# Mutating a minibinder against YceD

The target is the large ribosomal RNA subunit accumulation protein YceD from an unclassified Candidatus Kentron.

Target sequence: MLRELPKLVYPLRLARSERVLRGRIALARMDRLQPLLATDVGCVEVNLDFGSDDQGYLSIQGKMRTELRLICQRCLGAMPFRVESDIRLNMISSDSQTAKHLKKQISPGFEPLVVMDEGTAMTLSDIVEDELILTLPAVPRHPDDACGIVGRSRIAESTYYDDRNKPFSVLESLMGRQENGVLGKK

Starting binder sequence: MDEFWMLYFNGYDSAEELIKERHGRPPTREERRLINRIIDRHIERYYEEPRRDPDEALREIREELERELR

The two are predicted to dock like this:
């Protein structure tokens, strides 16, 4: 079932019940990705097993799949970027984060997820967004000479070189998606 | 807590209590799978209905858990 997943999750409770969450998360919910995206249309499909790993540590294990349209940092045009990746997280207490024991509670190939307690919700999209960001290139760019029609159009943008060093020009590229809507104050 | 989690956690807690009362232990792995399958089915149905009553959905979840968990 590929329905929209809940915005909030309770990882410790879900680990106790060994819950599987399978569904999708809208890209529009992933605020840190927005500046990198040519469009926020779409979703990330996830299959997340909450429970314990082979070492007995609390975990989230699963997969995420999406096709992003990233902004090429060479030509500022859209580039497709396919993600098919594993999620391997160990849940660690915020109390143990002050202790030198953090590394002792993480299985090989797993990353830490700091959780507070059973009653404290976490935003699911933030968790998945952290994992997505780890898959992205530091500087997204088309392969060599694949900046086709968009590469040619950068001459047509009259302020391209003048605006390249201005924050507003970068914002114009990114906000092609945002300016299509009515002003939404957040 | 939204309705999804209200149904899920109240349903799951009911199943845990039932198993503890009957067997004096937490659910087994097979029992957890069955519990989650039952609750999922009811939640899916709940969100597809034009008129949604969460109390009715939870009652139906508990009834099926009572029948299927020995």
């Amino acid at each position: 079932m590929l329905r929209e997943l809940p915005k909030l999750v309770y990882p410790l409770r879900l680990a106790r019940s060994e819950r599987v969450l399978r569904g999708r998360i809208a890209l529009a919910r992933m605020d840190r990705l927005q500046p990198l995206l040519a469009t926020d249309v779409g979703c990330v499909e996830v299959n997340l097993d909450f429970g314990s790993d082979d070492q007995g540590y609390l975990s989230i294990q699963g997969k995420m799949r999406t096709e992003l349209r990233l902004i090429c940092q060479r030509c500022l045009g859209a580039m497709p970027f396919r993600v098919e990746s594993d999620i391997r997280l160990n849940m660690i207490s915020s109390d143990s984060q002050t202790a030198k024991h953090l590394k002792k509670q993480i299985s090989p190939g797993f990353e830490p997820l700091v959780v507070m307690d059973e009653g404290t919700a976490m935003t699911l999209s933030d968790i998945v967004e952290d994992e997505l960001i780890l898959t992205l290139p530091a500087v997204p760019r088309h392969p060599d000479d694949a900046c086709g029609i968009v590469g040619r159009s950068r001459i047509a943008e009259s302020t391209y070189y003048d605006d390249r060093n201005k924050p507003f020009s970068v914002l114009e590229s990114l906000m092609g998606r945002q300016e299509n809507g009515v002003l939404g104050k957040k | 807590m939204d309705e999804f989690w209200m149904l899920y956690f109240n349903g799951y807690d009911s199943a845990e209590e039932l198993i503890k009362e009957r067997h004096g232990r937490p659910p087994t792995r097979e029992e957890r799978r069955l519990i989650n399958r039952i609750i999922d089915r009811h939640i899916e149905r709940y969100y597809e209905e034009p008129r949604r009553d969460p109390d009715e959905a939870l009652r139906e979840i508990r009834e099926e858990l009572e029948r299927e968990l020995r």

All structures and changes in binding described here are computed predictions, not measurements.

## Tyr12Thr

The binder's Tyr12, in helix 1, rests against the target's Ser17. With Tyr12Thr, the binder's predicted hold on the target loosens sharply. The variant has no reliable bound model, but threonine is plausibly too short to cover the surface the ring reaches. The starting design remains the running best.

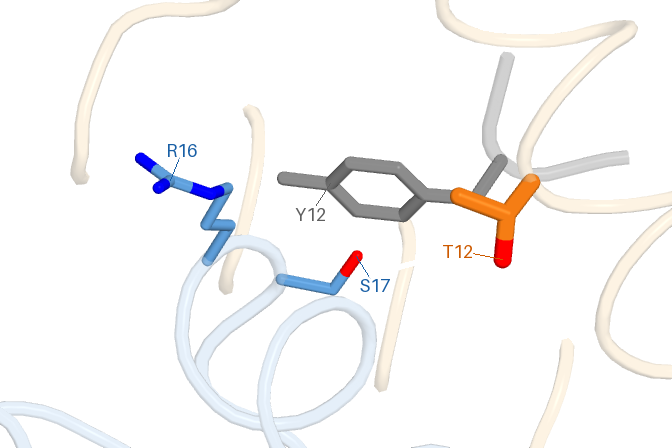
Tyr12Thr beside target Arg16 and Ser17, with the old side chain in gray, the new one in orange and target residues in blue. These views use one predicted model apiece and draw its polar contacts as dashes; the discussion ignores those that don't recur across predictions.

## Phe4Tyr

Near the start of helix 1, the binder's Phe4 lies against target Pro6. In predicted binding, the Phe4Tyr variant outperforms the running best. Tyrosine keeps the Pro6 contact and adds a hydrogen bond to target Arg19, so the gain probably comes from placing a hydroxyl on a ring that already fits. The mutation is carried forward.

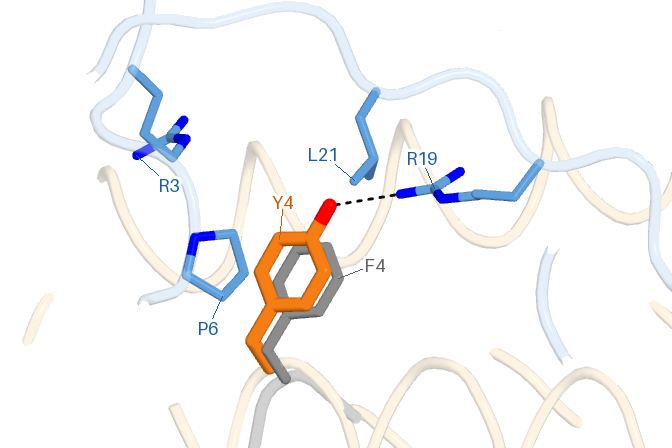
Phe4Tyr among target Arg3, Pro6, Arg19 and Leu21.

## Tyr4Trp

The binder's new Tyr4 touches target Pro6 and hydrogen-bonds to Arg19. Compared with the running best, Tyr4Trp produces much looser predicted binding. No dependable pose emerges. Tryptophan lacks the hydroxyl, and its larger ring system may fit poorly here. Tyr4 stays.

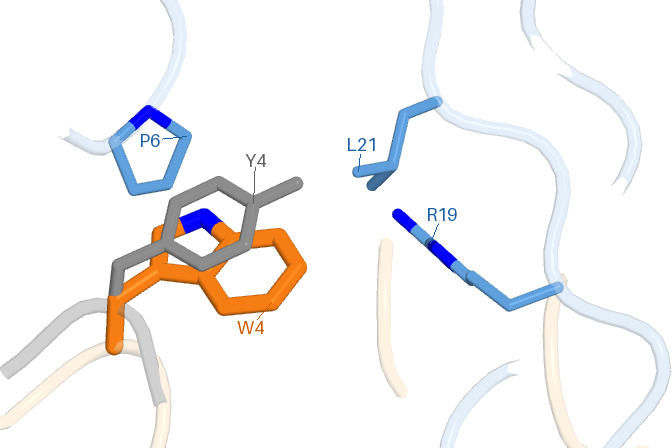
Tyr4Trp with target Pro6, Arg19 and Leu21.

## Phe9Leu

Phe9, in binder helix 1, nestles against target Tyr10, Arg13 and Leu14. The predicted call on Phe9Leu is far worse binding. Leucine reaches only Tyr10, and binder Trp5 loses its contact with target Leu21. Hydrophobic character alone seems insufficient where a broad, flat ring spans the patch, and Phe9 is kept.

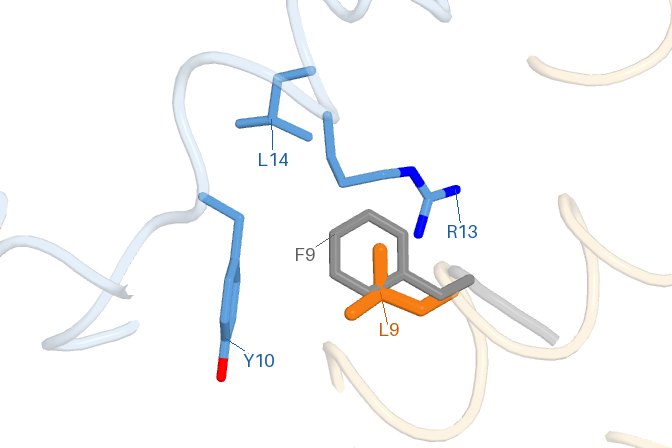
Phe9Leu beside target Tyr10, Arg13 and Leu14.

## Phe9Thr

Phe9Thr replaces the same ring, which meets target Tyr10, Arg13 and Leu14, with a small polar side chain. In sum, the prediction is a large setback. The binder cannot be placed with confidence, but threonine presumably leaves much of this patch uncovered. The running best is unchanged.

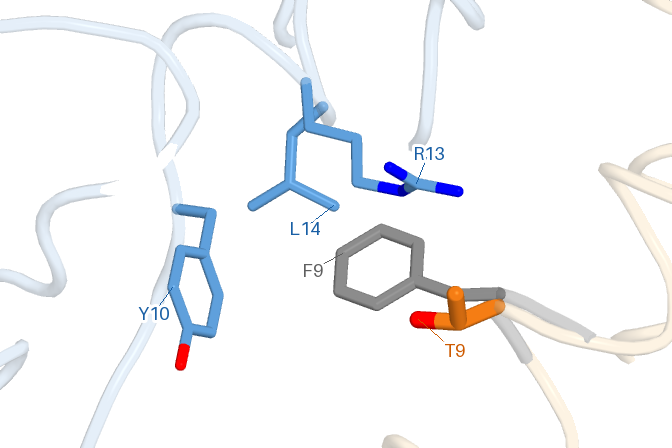
Phe9Thr with target Tyr10, Arg13 and Leu14.

## Asn36Glu

From helix 2, the binder's Asn36 hydrogen-bonds to the backbone of target Ser17. With Asn36Glu, the modelled grip on the target weakens greatly, and the pose is uncertain. Asparagine's amide can donate a hydrogen bond to a backbone carbonyl, whereas the longer, negatively charged glutamate cannot, which may explain the loss. Asn36 is retained.

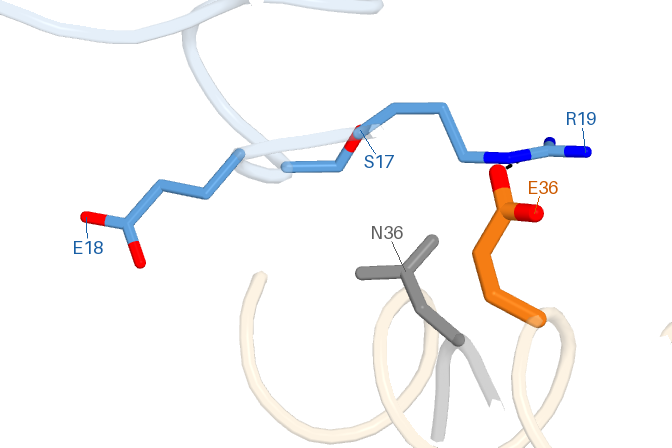
Asn36Glu near target Ser17, Glu18 and Arg19.

## Asp2Glu

Asp2 sits in the binder's N-terminal loop and makes no lasting contact with the target. The Asp2Glu variant's computed binding surpasses that of the running best. Glutamate carries the same charge with slightly more reach, but it too lacks a steady partner in this model, so the contacts do not explain the gain. Glu2 is carried forward alongside Tyr4.

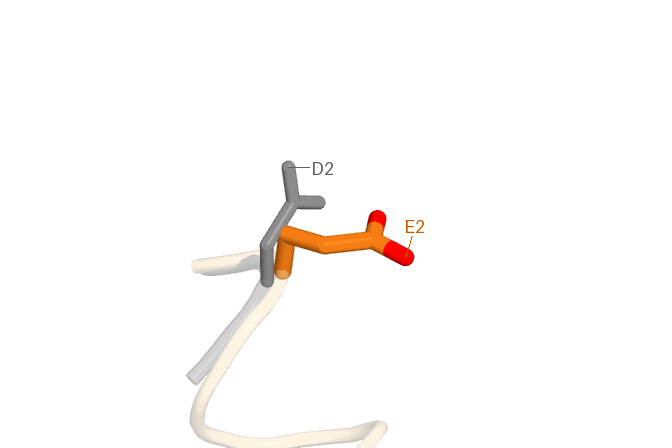
Asp2Glu, with no target residue close enough to be drawn.

## Phe9Leu with Glu2 in place

Leucine again replaces the binder ring that lies against target Tyr10, Arg13 and Leu14. Set against the updated running best, Phe9Leu gives far looser predicted binding. This time there is no trustworthy pose. The change at position 2 apparently does nothing to relieve the need for the ring, so Phe9 stays.

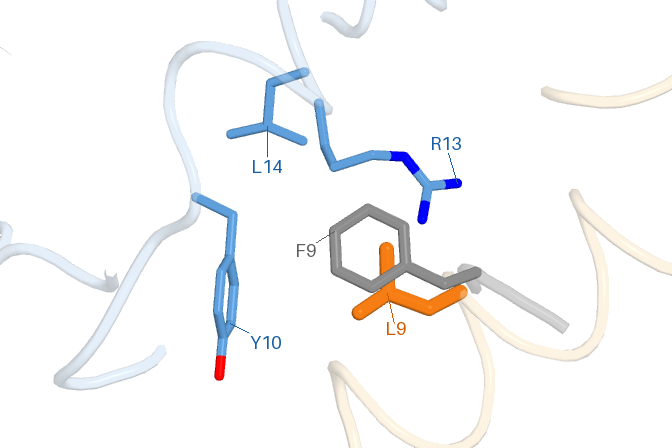
Phe9Leu next to target Tyr10, Arg13 and Leu14.

## Tyr8Val

In helix 1, the binder's Tyr8 presses against target Leu14 and Arg19 and hydrogen-bonds to Ser17. For Tyr8Val, the computed verdict is much worse. Valine keeps only the Arg19 contact, and binder Tyr4 loses its hydrogen bond to that arginine. Tyr8, which is kept, probably supplies both reach and a hydroxyl, and may also help position Arg19.

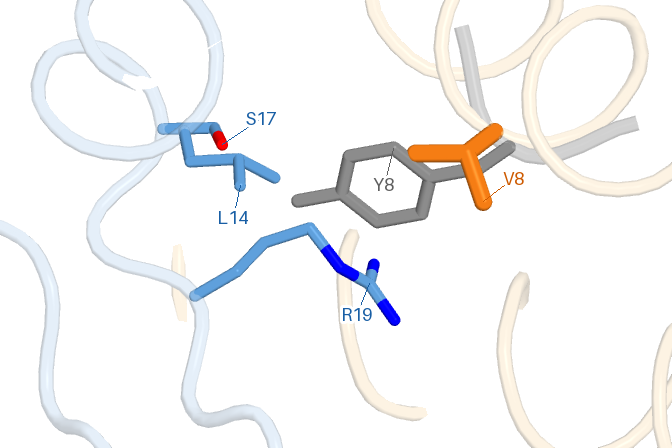
Tyr8Val among target Leu14, Ser17 and Arg19.

## Pro54Val

The binder's Pro54 lies in helix 3, without any persistent target contact. Pro54Val amounts to a predicted improvement. Valine does not engage the target either, so the contacts offer no explanation, although an effect on the binder's own fold is possible. Val54 joins Glu2 and Tyr4 in the running best.

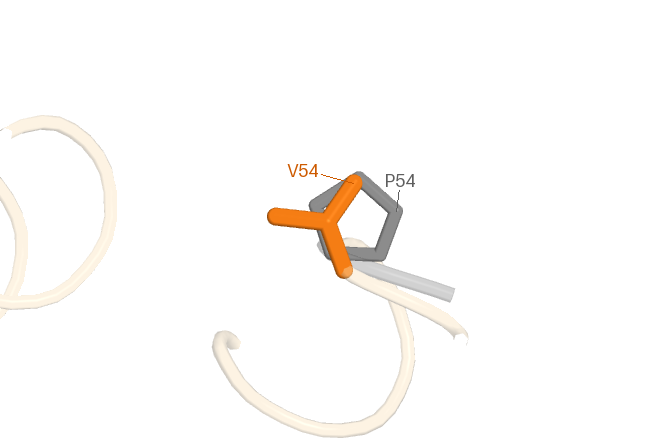
Pro54Val, with no target residue near enough to show.

## Arg32Trp

Arg32, in binder helix 2, leans on target Ser17 and Glu18 and forms a salt bridge with the latter. With Arg32Trp, the predicted hold slackens severely, and no convincing bound arrangement appears. A rigid, neutral tryptophan cannot pair with the glutamate's charge and may also crowd the site. Arg32 remains.

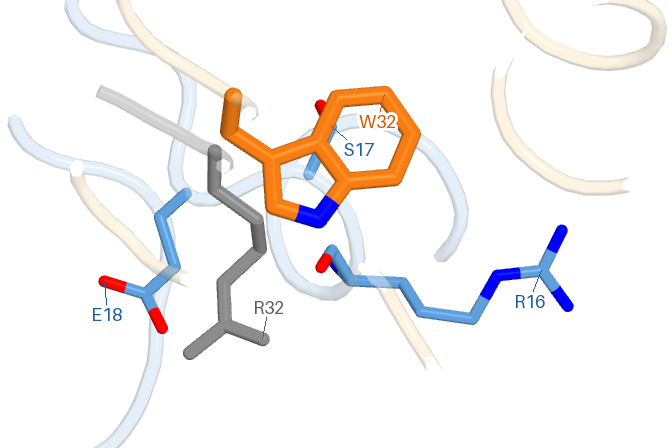
Arg32Trp beside target Arg16, Ser17 and Glu18.

## Asn36Asp

In the current running best, binder Asn36 hydrogen-bonds to target Arg19 as well as to the Ser17 backbone. The Asn36Asp variant's modelled binding falls far short of the running best, and its pose is unresolved. Aspartate is nearly the same size as asparagine, so together with Asn36Glu this points to the lost donor or the added negative charge more than to length. Asn36 stays.

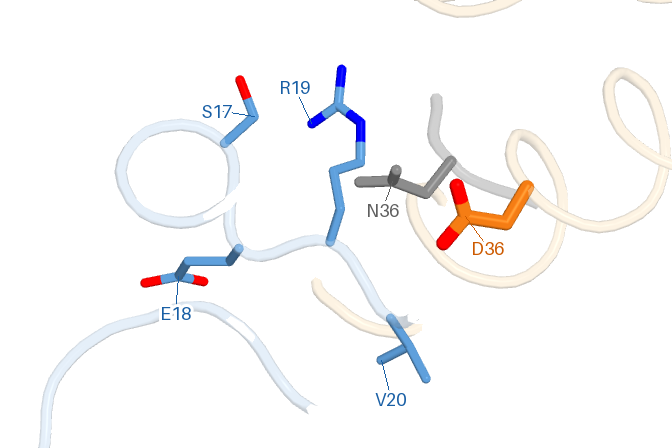
Asn36Asp with target Ser17, Glu18, Arg19 and Val20.

## Glu16Ala

The binder's Glu16, in helix 1, forms a salt bridge with target Arg16. Relative to the running best, Glu16Ala yields roughly equivalent predicted binding. Alanine makes no stable target contact, which suggests that the bridge adds little, as is common for charge pairs exposed to water. The mutation is not carried forward.

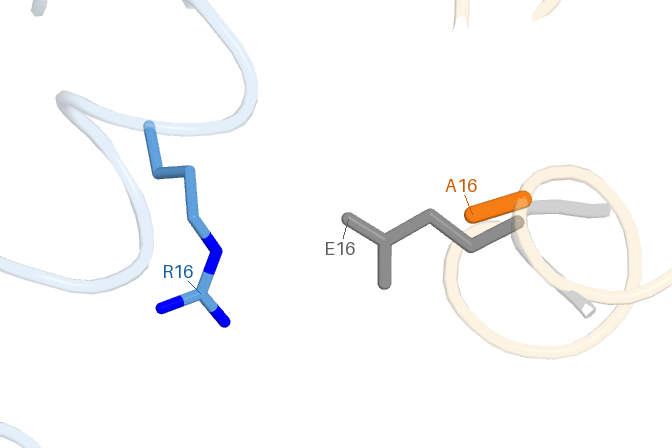
Glu16Ala near target Arg16.

## Glu2Val

In the model of the present running best, the binder's loop residue Glu2 does engage the target, touching Pro6 and Lys7 and hydrogen-bonding to the backbone of Lys7 and Leu8. The call for Glu2Val is far worse predicted binding.

Valine holds none of these contacts. Binder Met1 now touches target Pro6, but binder Tyr4 loses target Leu21, and binder Asn36 loses its bond to target Arg19. The carboxylate probably fastens the loop to the target's backbone, which a nonpolar side chain cannot do. Glu2 is kept.

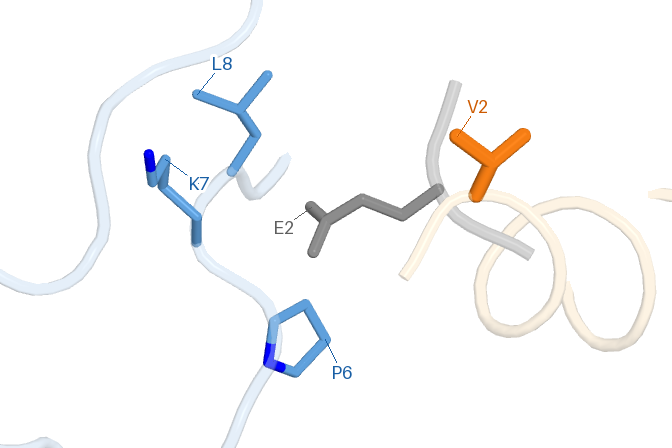
Glu2Val beside target Pro6, Lys7 and Leu8.

## Tyr4Trp with Glu2 and Val54 in place

Binder Tyr4 now contacts target Arg3, Pro6 and Leu21 while hydrogen-bonding to Arg19. Overall, Tyr4Trp is a major predicted setback, again without a reliable pose. The repeat supports the inference that this site suits tyrosine's size and hydroxyl, and Tyr4 remains.

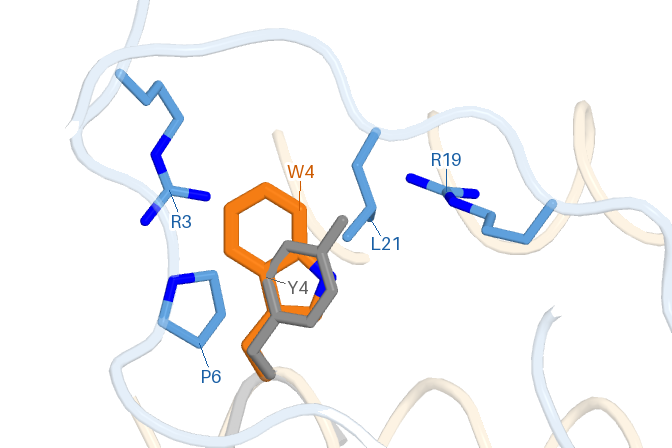
Tyr4Trp among target Arg3, Pro6, Arg19 and Leu21.

## Tyr12Lys

Here a flexible, positively charged lysine replaces the binder ring that covers target Ser17. With Tyr12Lys, the computed hold on the target becomes much looser. Lysine only grazes Ser17. Binder Tyr8 loses its contacts with target Leu14 and Ser17, and target Tyr10 loses binder Phe9 while gaining binder Met1. Tyr12, which stays, may therefore help seat the neighboring rings of helix 1.

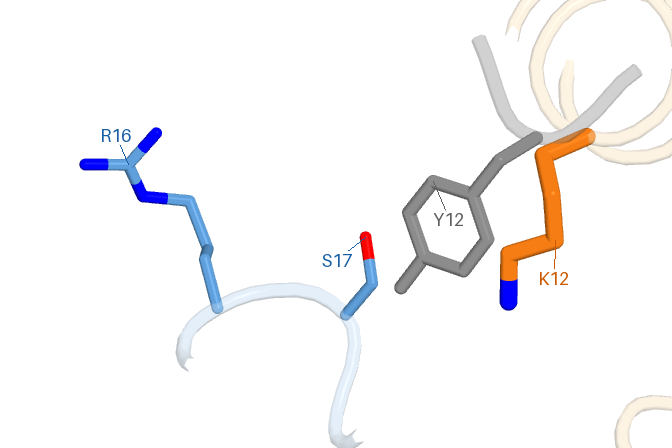
Tyr12Lys next to target Arg16 and Ser17.

## Tyr12Leu

Tyr12Leu exchanges the same ring over target Ser17 for a branched hydrophobic side chain. The variant is predicted to underperform the running best, though the drop is less severe than with threonine or lysine.

Leucine scarcely reaches Ser17. Binder Met1 gains contact with target Tyr10, but the salt bridges from binder Asp13, Glu16 and Arg29 to target Arg13, Arg16 and Glu18, respectively, disappear. Nonpolar bulk seems to replace the ring only in part, and Tyr12 is retained.

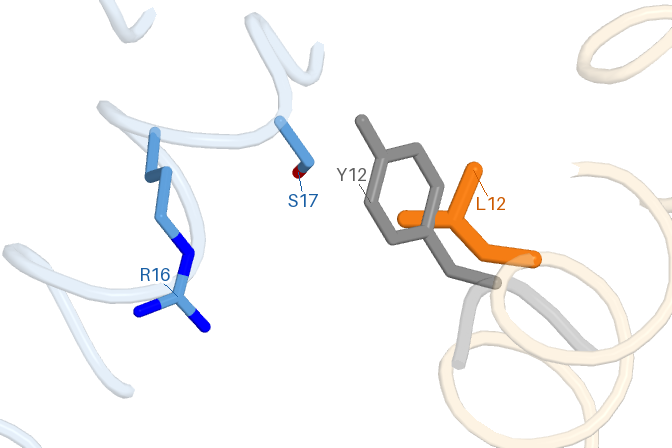
Tyr12Leu with target Arg16 and Ser17.

## Trp5Asn

The binder's Trp5, in helix 1, sits among target Pro6, Val9, Tyr10, Leu14 and Leu21 and hydrogen-bonds to the backbone of Leu8. Compared with the running best, Trp5Asn produces about the same predicted binding.

Asparagine gives up the packing but preserves the backbone bond. Elsewhere, binder Met1 picks up target Tyr10, and binder Asn36 loses its bond to target Arg19. The Leu8 bond may matter more than the ring's bulk, or Met1 may compensate; the contacts do not settle which. The mutation is not adopted.

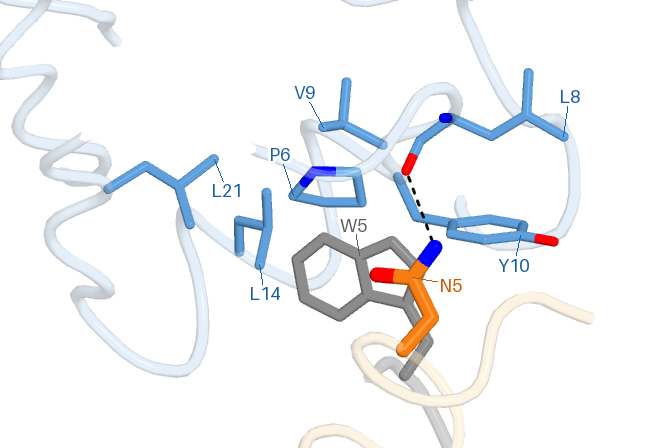
Trp5Asn among target Pro6, Leu8, Val9, Tyr10, Leu14 and Leu21.

## The design with Asp2Glu, Phe4Tyr and Pro54Val

The overall best design combines Asp2Glu, Phe4Tyr and Pro54Val. Its predicted binding is far better than that of the starting design, and its interface is modelled with confidence.

Final binder sequence: MEEYWMLYFNGYDSAEELIKERHGRPPTREERRLINRIIDRHIERYYEEPRRDVDEALREIREELERELR

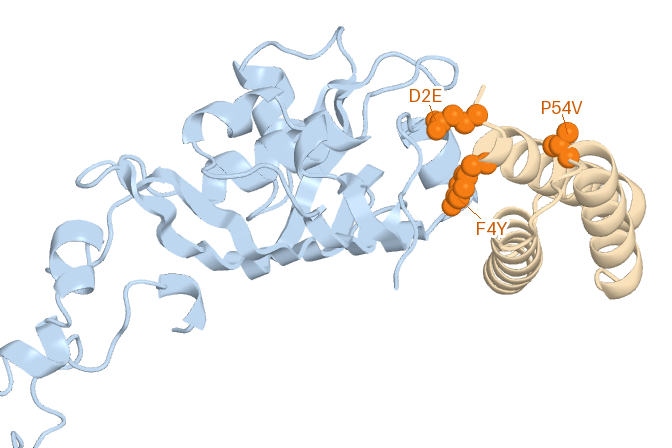
The whole final complex, with the target in pale blue, the binder in pale orange and side chains that differ from the start as orange spheres.

## What this target wants from a binder

The predictions favor an aromatic face on binder helix 1. Position 4 does best with tyrosine, which lies against target Pro6 and hydrogen-bonds to Arg19. Binder Tyr8 reaches target Leu14, Ser17 and Arg19, binder Phe9 spans target Tyr10, Arg13 and Leu14, and binder Tyr12 covers target Ser17. Every nonaromatic replacement tried at positions 8, 9 and 12 weakens predicted binding, as does the larger tryptophan at position 4.

Around this face, the models favor specific polar partners on the binder: Glu2 for the backbone of target Lys7 and Leu8, Arg32 for target Glu18, and the neutral amide of Asn36 for target Ser17 and Arg19. They argue against valine at position 2, tryptophan at 32 and either acidic residue at 36. Away from the interface, valine is preferred to proline at 54, for reasons the contacts do not reveal.

A conspicuous contact is not always a necessary one. The salt bridge from binder Glu16 appears dispensable, and position 5 tolerates an asparagine that keeps the bond to the target's Leu8 backbone. The predictions leave room for change at those positions, while favoring the rings at 4, 8, 9 and 12 and the polar side chains at 2, 32 and 36.